# Designing a nanobody against an Acinetobacter DUF305 protein

How can a binder grip a surface where positively charged side chains lie among greasy ones? Lysine and arginine offer charged tips but also long hydrocarbon stems, so polar pairing and nonpolar packing compete for the same space. That is the problem at this mostly helical site on a DUF305 domain-containing protein from Acinetobacter.

Target sequence: MSEQQSATTSNSNDSSEFYSLSTRAYMELTSRMHADMQINYTGNADIDFMRGMIPHHQVVVDMAKVALKYGYDPEVRMLAKNMILAQDIDIKVINAWLKRHFL

Starting nanobody (VHH): QVQLQESGGGLVQAGGSLRLSCAASGSISSLTSVDWDRQAPGKQRELVATILRNGRTGYADSVKGRFTISRDNAKNTVYLQMNSLKPEDTAVYYCNAIEIDEDDNLTIYWGQGTQVTVSS

This is the structural model for those sequences.
Amino acid sequence: MSEQQSATTSNSNDSSEFYSLSTRAYMELTSRMHADMQINYTGNADIDFMRGMIPHHQVVVDMAKVALKYGYDPEVRMLAKNMILAQDIDIKVINAWLKRHFL
Amino acid sequence: QVQLQESGGGLVQAGGSLRLSCAASGSISSLTSVDWDRQAPGKQRELVATILRNGRTGYADSVKGRFTISRDNAKNTVYLQMNSLKPEDTAVYYCNAIEIDEDDNLTIYWGQGTQVTVSS
């Protein structure tokens, strides 16, 4: 487990704890994810899928980067590397499709 | 830009030792991590050891206590010391490195592999 400190906030506030670096990175990602996934839908399911999948793929990549930056479990790291490679391929396909459709 | 070259593989008797080297063409001090993977014939590639920039290490259960990953920043080299080798350790061993820079740009550097064969 890569977490260095327990994360706690309480009314006593006399024992404030620091989040680990990985926890802060994941929390920031979660906050950004909500904003990035609020796209304006067109009513066209194909366009909306292709546009919406870019931020989804980016979140997967960003989470995998956090795991690779702070984690040391071999199985988790192997999964994270494979996920990054798979997302790069998909993002290229999505961007090419959007470009061809002037989107 | 970093190129990785593995060396140190070969044929060794069960119970023996080998030290693999992963030499980098550039500084390794900025790398986020260096991993050693292996792939045996007919098997999936598995990560067996990792070393992070901060020096933390991780090992697959199958090699814990027998393998040690380390790095020498001055020589731009990461090592895998493999002791008490078993025939089950026979595989091609690959190093790969991950660099995540301050702008969160990710680069993966792949080595080409070195064969380790452990005879019974």
């Amino acid at each position: 487990m890569s977490e260095q400190q327990s994360a706690t906030t309480s009314n006593s506030n006399d024992s404030s704890e620091f989040y680990s670096l990985s926890t802060r990175a994941y929390m920031e990602l979660t906050s950004r994810m909500h904003a990035d996934m609020q796209i304006n839908y067109t009513g066209n399911a194909d366009i909306d899928f292709m546009r919406g999948m870019i931020p989804h793929h980016q979140v997967v990549v960003d989470m995998a980067k956090v795991a690779l930056k702070y984690g040391y479990d071999p199985e988790v790291r192997m999964l994270a590397k494979n996920m990054i490679l798979a997302q790069d391929i998909d993002i290229k396909v999505i961007n090419a499709w959007l470009k061809r459709h002037f989107l | 830009q970093v190129q990785l070259q593995e060396s140190g593989g070969g044929l060794v008797q069960a119970g023996g030792s080998l030290r693999l080297s992963c030499a980098a063409s550039g500084s390794i001090s900025s790398l986020t991590s260096v991993d050693w993977d292996r792939q045996a014939p007919g098997k999936q590639r598995e990560l067996v050891a990792t070393i992070l920039r901060n020096g933390r290490t991780g090992y697959a259960d199958s090699v814990k206590g027998r393998f040690t990953i380390s790095r020498d920043n001055a020589k731009n080299t990461v090592y895998l010391q493999m002791n008490s080798l078993k025939p089950e350790d026979t595989a091609v061993y690959y190093c790969n490195a991950i660099e995540i820079d301050e702008d969160d740009n990710l680069t993966i550097y792949w080595g080409q592999g070195t064969q380790v064969t452990v005879s019974s």

All structures here are modelled, and every verdict on binding is a prediction drawn from those models, not a measurement. Numbering runs sequentially along each chain and follows no antibody scheme. Mutations are always in the nanobody, and each mutant is built from and compared with the current lead, initially the starting design.

## Around the target's Y72 and R77

In CDR2, T50 hydrogen-bonds to target R77 and lies against both it and Y72, while R56 also rests on Y72. What follows from T to K at position 50 with R to L at position 56?

Prediction: The mutant ranks far lower, with no reliable pose. Lysine may be repelled by R77, but the two mutations cannot be separated.

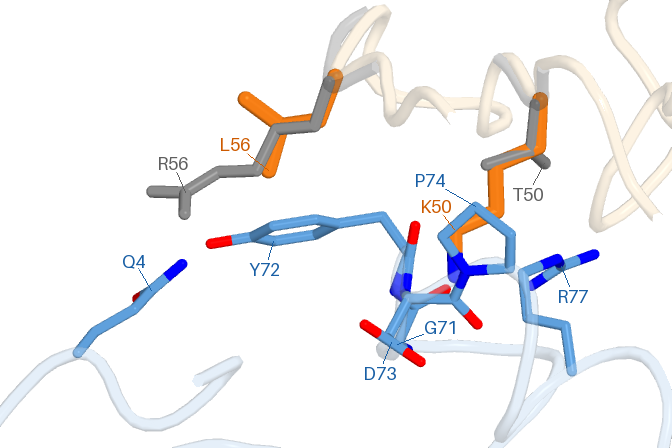
T to K at 50 and R to L at 56, overlaid on the earlier pose near target Y72 and R77, with old side chains gray, new ones orange and target residues blue. Each close-up shows one of several predicted models, with close polar atoms joined by dashes; the text follows the consensus of the predictions, so the two can differ.

L52 in CDR2 leans on target Y72. How does L to Y at position 52 fare?

Prediction: The ranking holds steady, and the lead stays. Tyrosine touches target Y72 and R77 and hydrogen-bonds to R77 and the G71 backbone. However, binder T50 loses its packing on Y72 and R77, and T32 leaves target K69, so gains and losses may cancel.

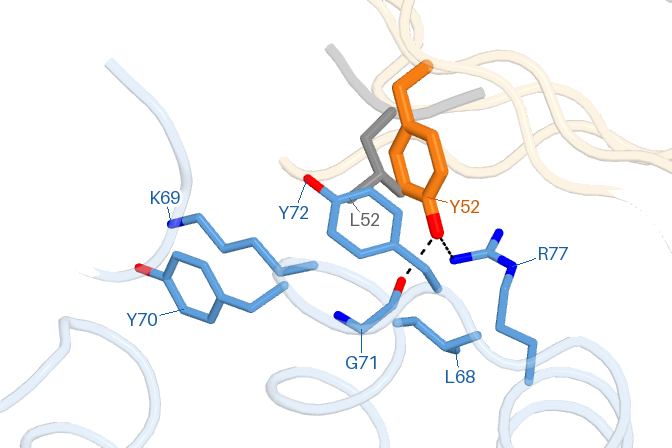
L to Y at 52, with target G71, Y72 and R77.

S33 in CDR1 hydrogen-bonds to target R77. What does S to E at position 33 do?

Prediction: A weaker binder is expected. Glutamate only grazes target L68 and R77, and binder T32 loses K69. Opposite charges evidently do not guarantee a salt bridge.

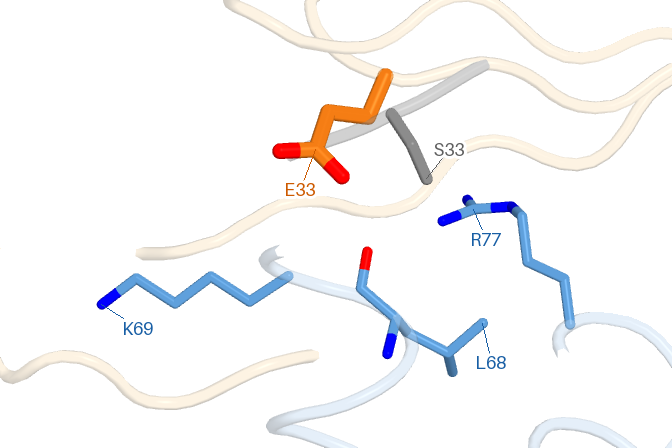
S to E at 33, with target L68, K69 and R77.

## Along the helix bearing K81

I108 in CDR3 has no consistent contact with the target. What happens with I to W at position 108?

Prediction: This mutant ranks higher and becomes the current lead. Tryptophan lies against target K81, I84 and L85, although binder I98 gives up K81. The broad ring probably covers nonpolar surface that isoleucine cannot reach.

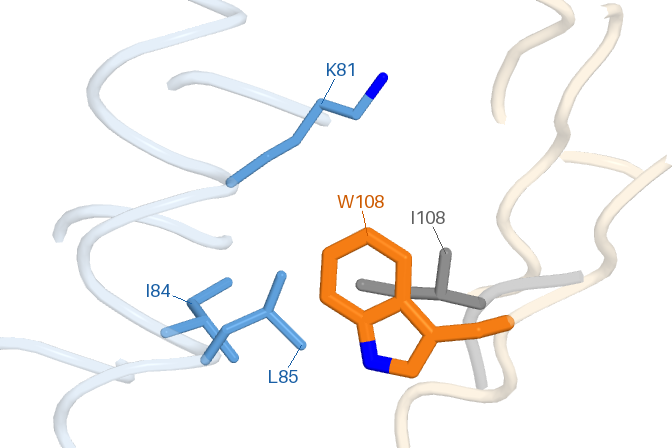
I to W at 108, with target K81, I84 and L85.

D35 in CDR1 forms salt bridges with target R77 and K81. What is the effect of D to L at position 35?

Prediction: The ranking drops sharply, and the model finds no dependable pose. Leucine is similar in size but cannot pair with either charge, which suggests that the carboxylate anchors the interface.

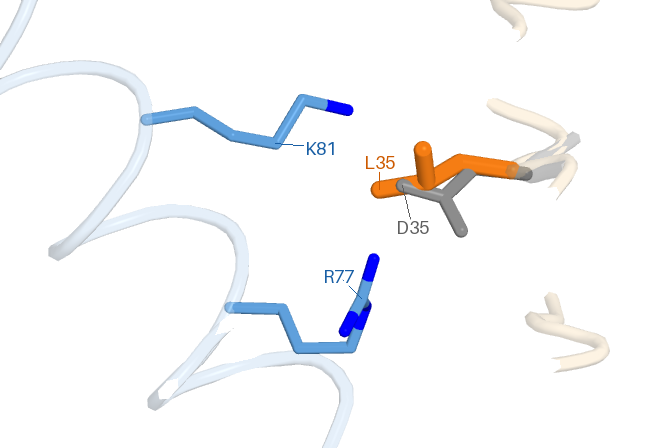
D to L at 35, overlaid on the earlier pose beside target R77 and K81.

With W108 in place, binder S33 still hydrogen-bonds to target R77. How does S to E at position 33 fare here?

Prediction: It ranks level with the lead and is not kept. The pose shifts, and E33 forms salt bridges with target R77 and K81, while binder D35 loses its bridge to R77. Amid other packing changes, one acid seems to substitute for another.

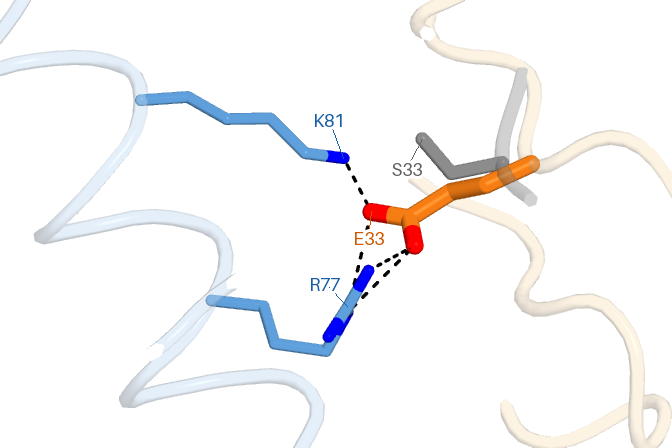
S to E at 33 near target R77 and K81, with the old binder overlaid on the new pose.

## The CDR2 and CDR3 flanks

T57 in CDR2 only brushes target Y72. D104 in CDR3 has a backbone hydrogen bond to target K65 and a salt bridge with K69. What comes of T to K at position 57 with D to W at position 104?

Prediction: The pair is expected to bind more strongly, and both mutations enter the lead. K57 remains marginal. W104 keeps the backbone bond and spreads over target A25, K65, V66 and K69. That makes it the likelier contributor, though this mutant alone cannot show it.

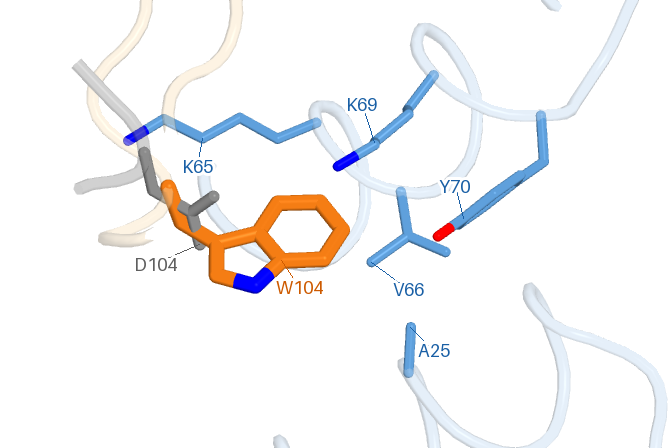
D to W at 104, with target A25, K65, V66 and K69.

Binder R56 now both rests on target Y72 and hydrogen-bonds to it. What about R to N at position 56?

Prediction: The rank hardly moves, so arginine stays. Asparagine keeps the packing without the hydrogen bond, suggesting that the bond adds little.

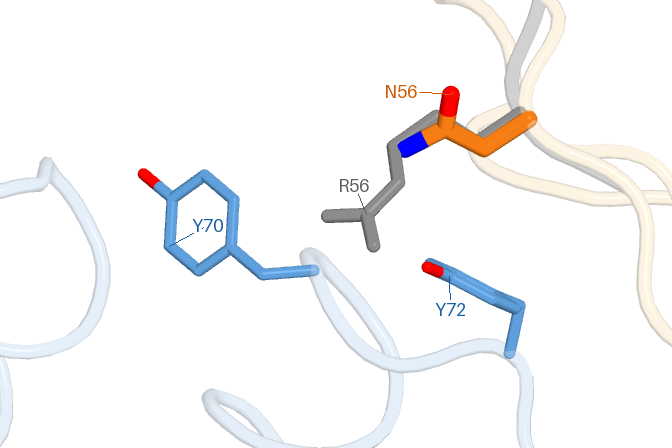
R to N at 56, with target Y70 and Y72.

Binder T50 contacts target Y72 and R77, while G58 in CDR2 barely reaches Y72 and P74. How does T to D at position 50 with G to R at position 58 turn out?

Prediction: A much weaker binder is expected, and no credible pose emerges. Aspartate may suit the snug threonine site poorly, or arginine may crowd the space beside glycine. Either or both could be responsible.

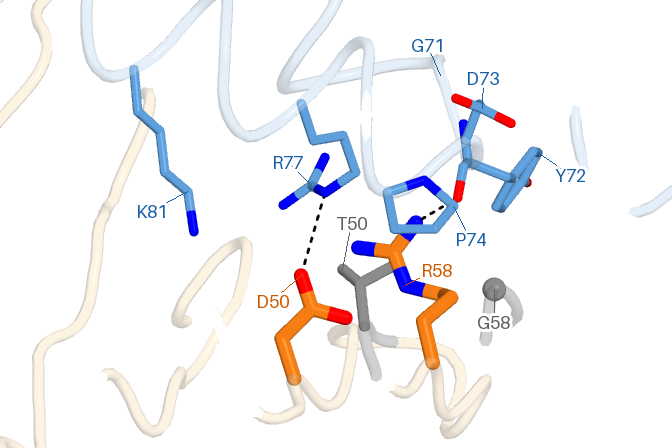
T to D at 50 and G to R at 58, with target Y72, P74 and R77.

Binder R56 holds target Y72, and I100 in CDR3 lies against target K65 and K69. What results from R to I at position 56 with I to E at position 100?

Prediction: This mutant falls far below the lead. I56 still touches Y72. E100 gains a salt bridge with K69 but loses the packing on both lysines, and binder W104 leaves target A25. Lost nonpolar contact is a plausible cause, though neither mutation is isolated.

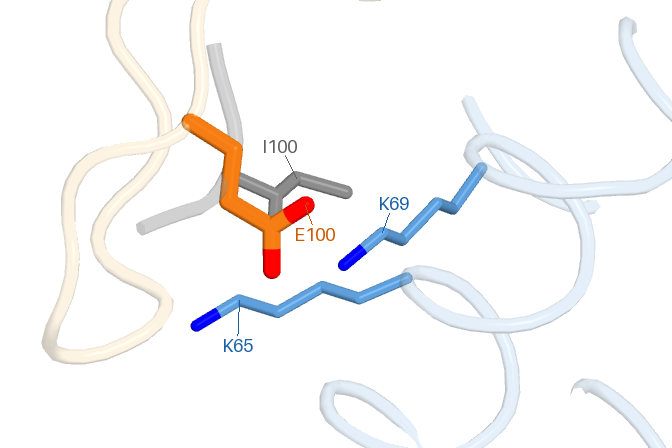
I to E at 100, with target K65 and K69.

The lead, now carrying K57 and W104, retains the bond from S33 to target R77. What does S to E at position 33 do in this setting?

Prediction: The ranking is essentially unchanged, and serine stays. Glutamate merely skims target L68, K69 and R77. Binder T32 loses K69, perhaps offset as I98 gains target K81 and I100 gains L68.

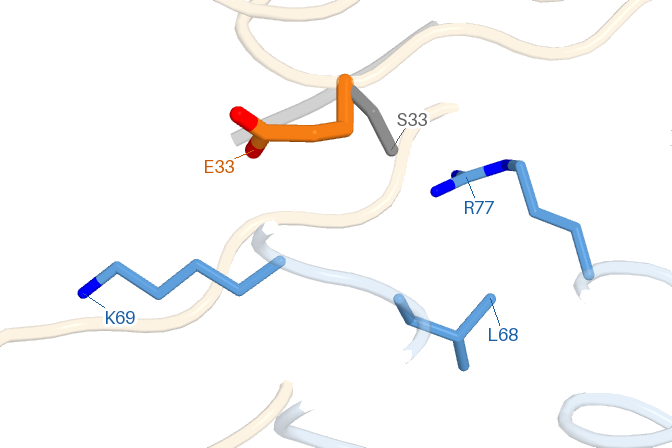
S to E at 33, beside target L68, K69 and R77.

Binder W104 covers target A25, K65, V66 and K69. What happens with W to D at position 104, leaving K57 in place?

Prediction: The mutant ranks lower. Aspartate keeps the backbone bond to K65 and restores the K69 salt bridge, but the packing disappears. This isolates position 104 and suggests that covering the patch is worth more than pairing with its charge.

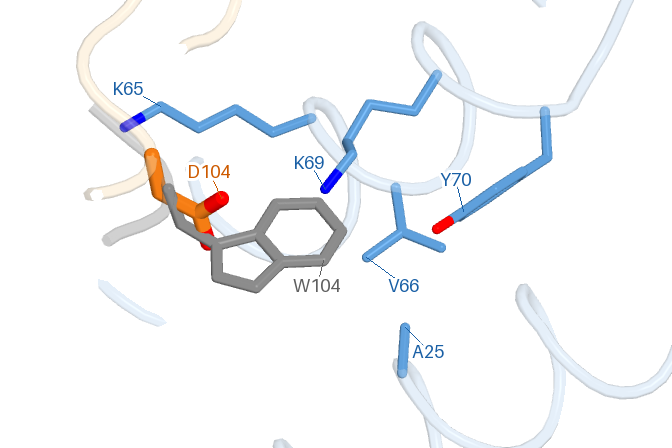
W to D at 104, with target A25, K65, V66 and K69.

## The base of CDR3 and the surrounding loops

N96 in CDR3 hydrogen-bonds to target K81. What follows from N to V at position 96?

Prediction: Stronger binding is expected, and this mutant takes over as the lead. Valine scarcely touches K81, while binder W110 regains contact with target L85. The contacts do not fully explain the gain, but valine may help settle the strand beneath the loop.

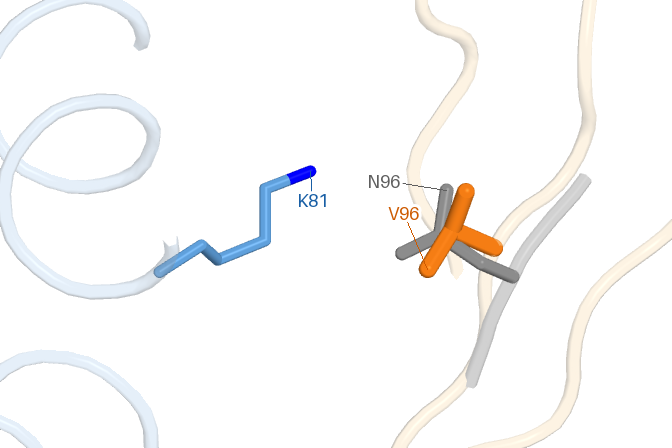
N to V at 96, with target K81.

With V96 present, binder R56 still lies against and hydrogen-bonds to target Y72. How does R to N at position 56 compare?

Prediction: The two rank about equally, and the lead is unchanged. Asparagine again keeps only the packing, so the hydrogen bond looks dispensable.

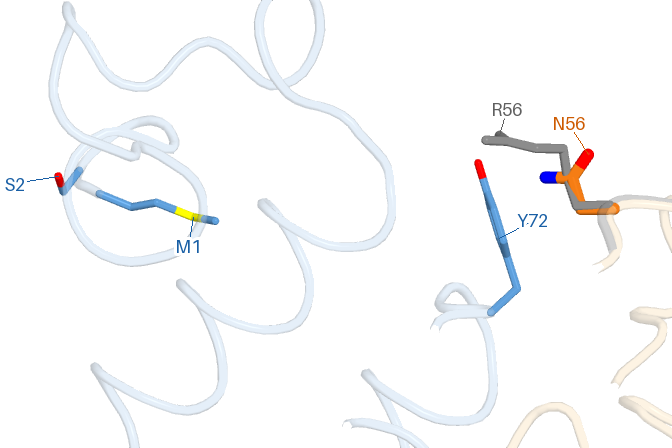
R to N at 56, with target M1, S2 and Y72.

Binder S33 hydrogen-bonds to target R77 through this stage as well. What is the effect of S to A at position 33?

Prediction: No real difference is expected, and the mutation is not kept. Alanine makes only glancing contact with target L68 and R77, implying that this lead needs little from the serine hydroxyl.

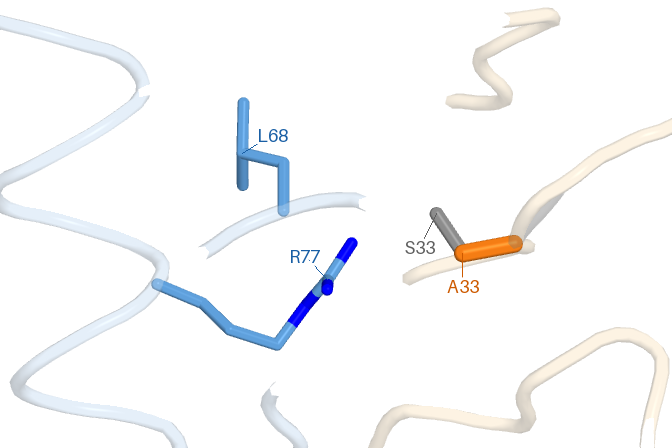
S to A at 33, with target L68 and R77.

In CDR3, W104 spans target A25, K65, V66 and K69, and L106 touches K65. What comes of W to F at position 104 with L to V at position 106?

Prediction: The pair ranks below the lead. F104 keeps the other contacts but misses A25. V106 still meets K65, while binder I100 loses it. The smaller side chains probably cover less of the patch, with the share of each unknown.

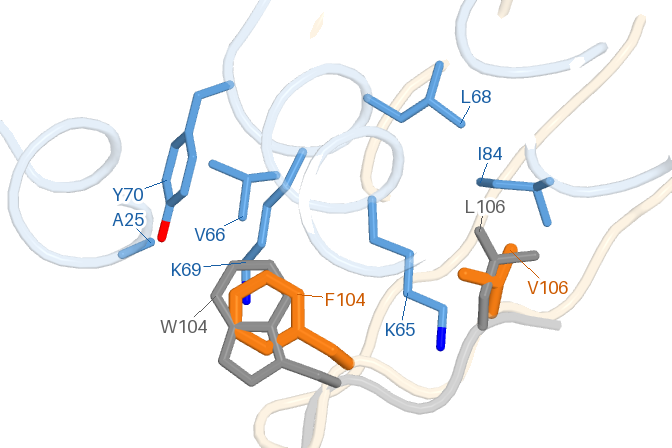
W to F at 104 and L to V at 106, with target A25, K65, V66 and K69.

T32 in CDR1 rests on target K69, which binder W104 also covers along with A25, K65 and V66. How does T to Y at position 32 with W to D at position 104 fare?

Prediction: The mutant is expected to bind far more weakly. Y32 still touches K69, and D104 again trades packing for a salt bridge. Losing tryptophan probably accounts for part of the drop, while the role of tyrosine is unresolved.

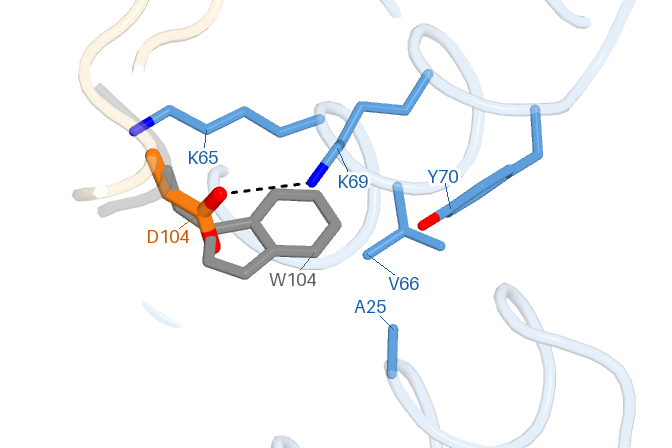
W to D at 104, beside target A25, K65, V66 and K69.

## What this target wants

The best design carries T to K at position 57, N to V at position 96, D to W at position 104 and I to W at position 108. It ranks far higher than the start, and its modelled interface is moderately confident.

Final nanobody: QVQLQESGGGLVQAGGSLRLSCAASGSISSLTSVDWDRQAPGKQRELVATILRNGRKGYADSVKGRFTISRDNAKNTVYLQMNSLKPEDTAVYYCVAIEIDEDWNLTWYWGQGTQVTVSS

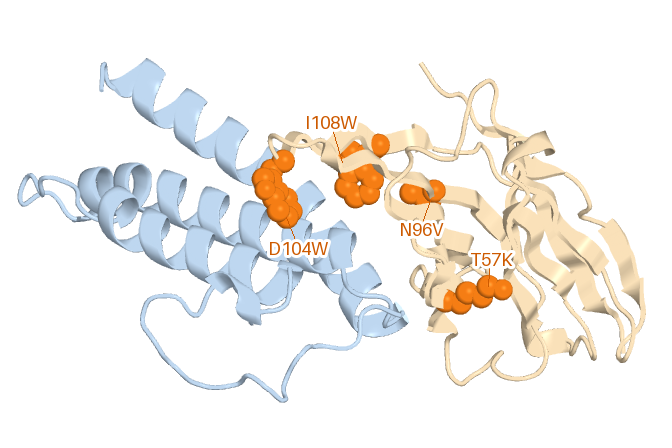
The whole final complex, with the target pale blue, the binder pale orange and side chains that differ from the start as orange spheres.

The predictions favor a charged center flanked by broad nonpolar contacts. Binder D35 pairs with target R77 and K81, joined at K81 by framework D37, whose role is untested. On the flanks, they favor tryptophan at binder position 104, over target A25, K65, V66 and K69, and at 108, over K81, I84 and L85. Valine is preferred to asparagine at 96.

Binder positions 33, 52 and 56 accept some substitutions without a predicted gain, and K57 has no demonstrated benefit. Keeping T50, G58 and I100 is prudent, though the evidence comes only from paired mutations. The predictions argue against removing the acid at 35, shrinking the aromatic at 104, or giving up good packing just to place an acid beside a target lysine.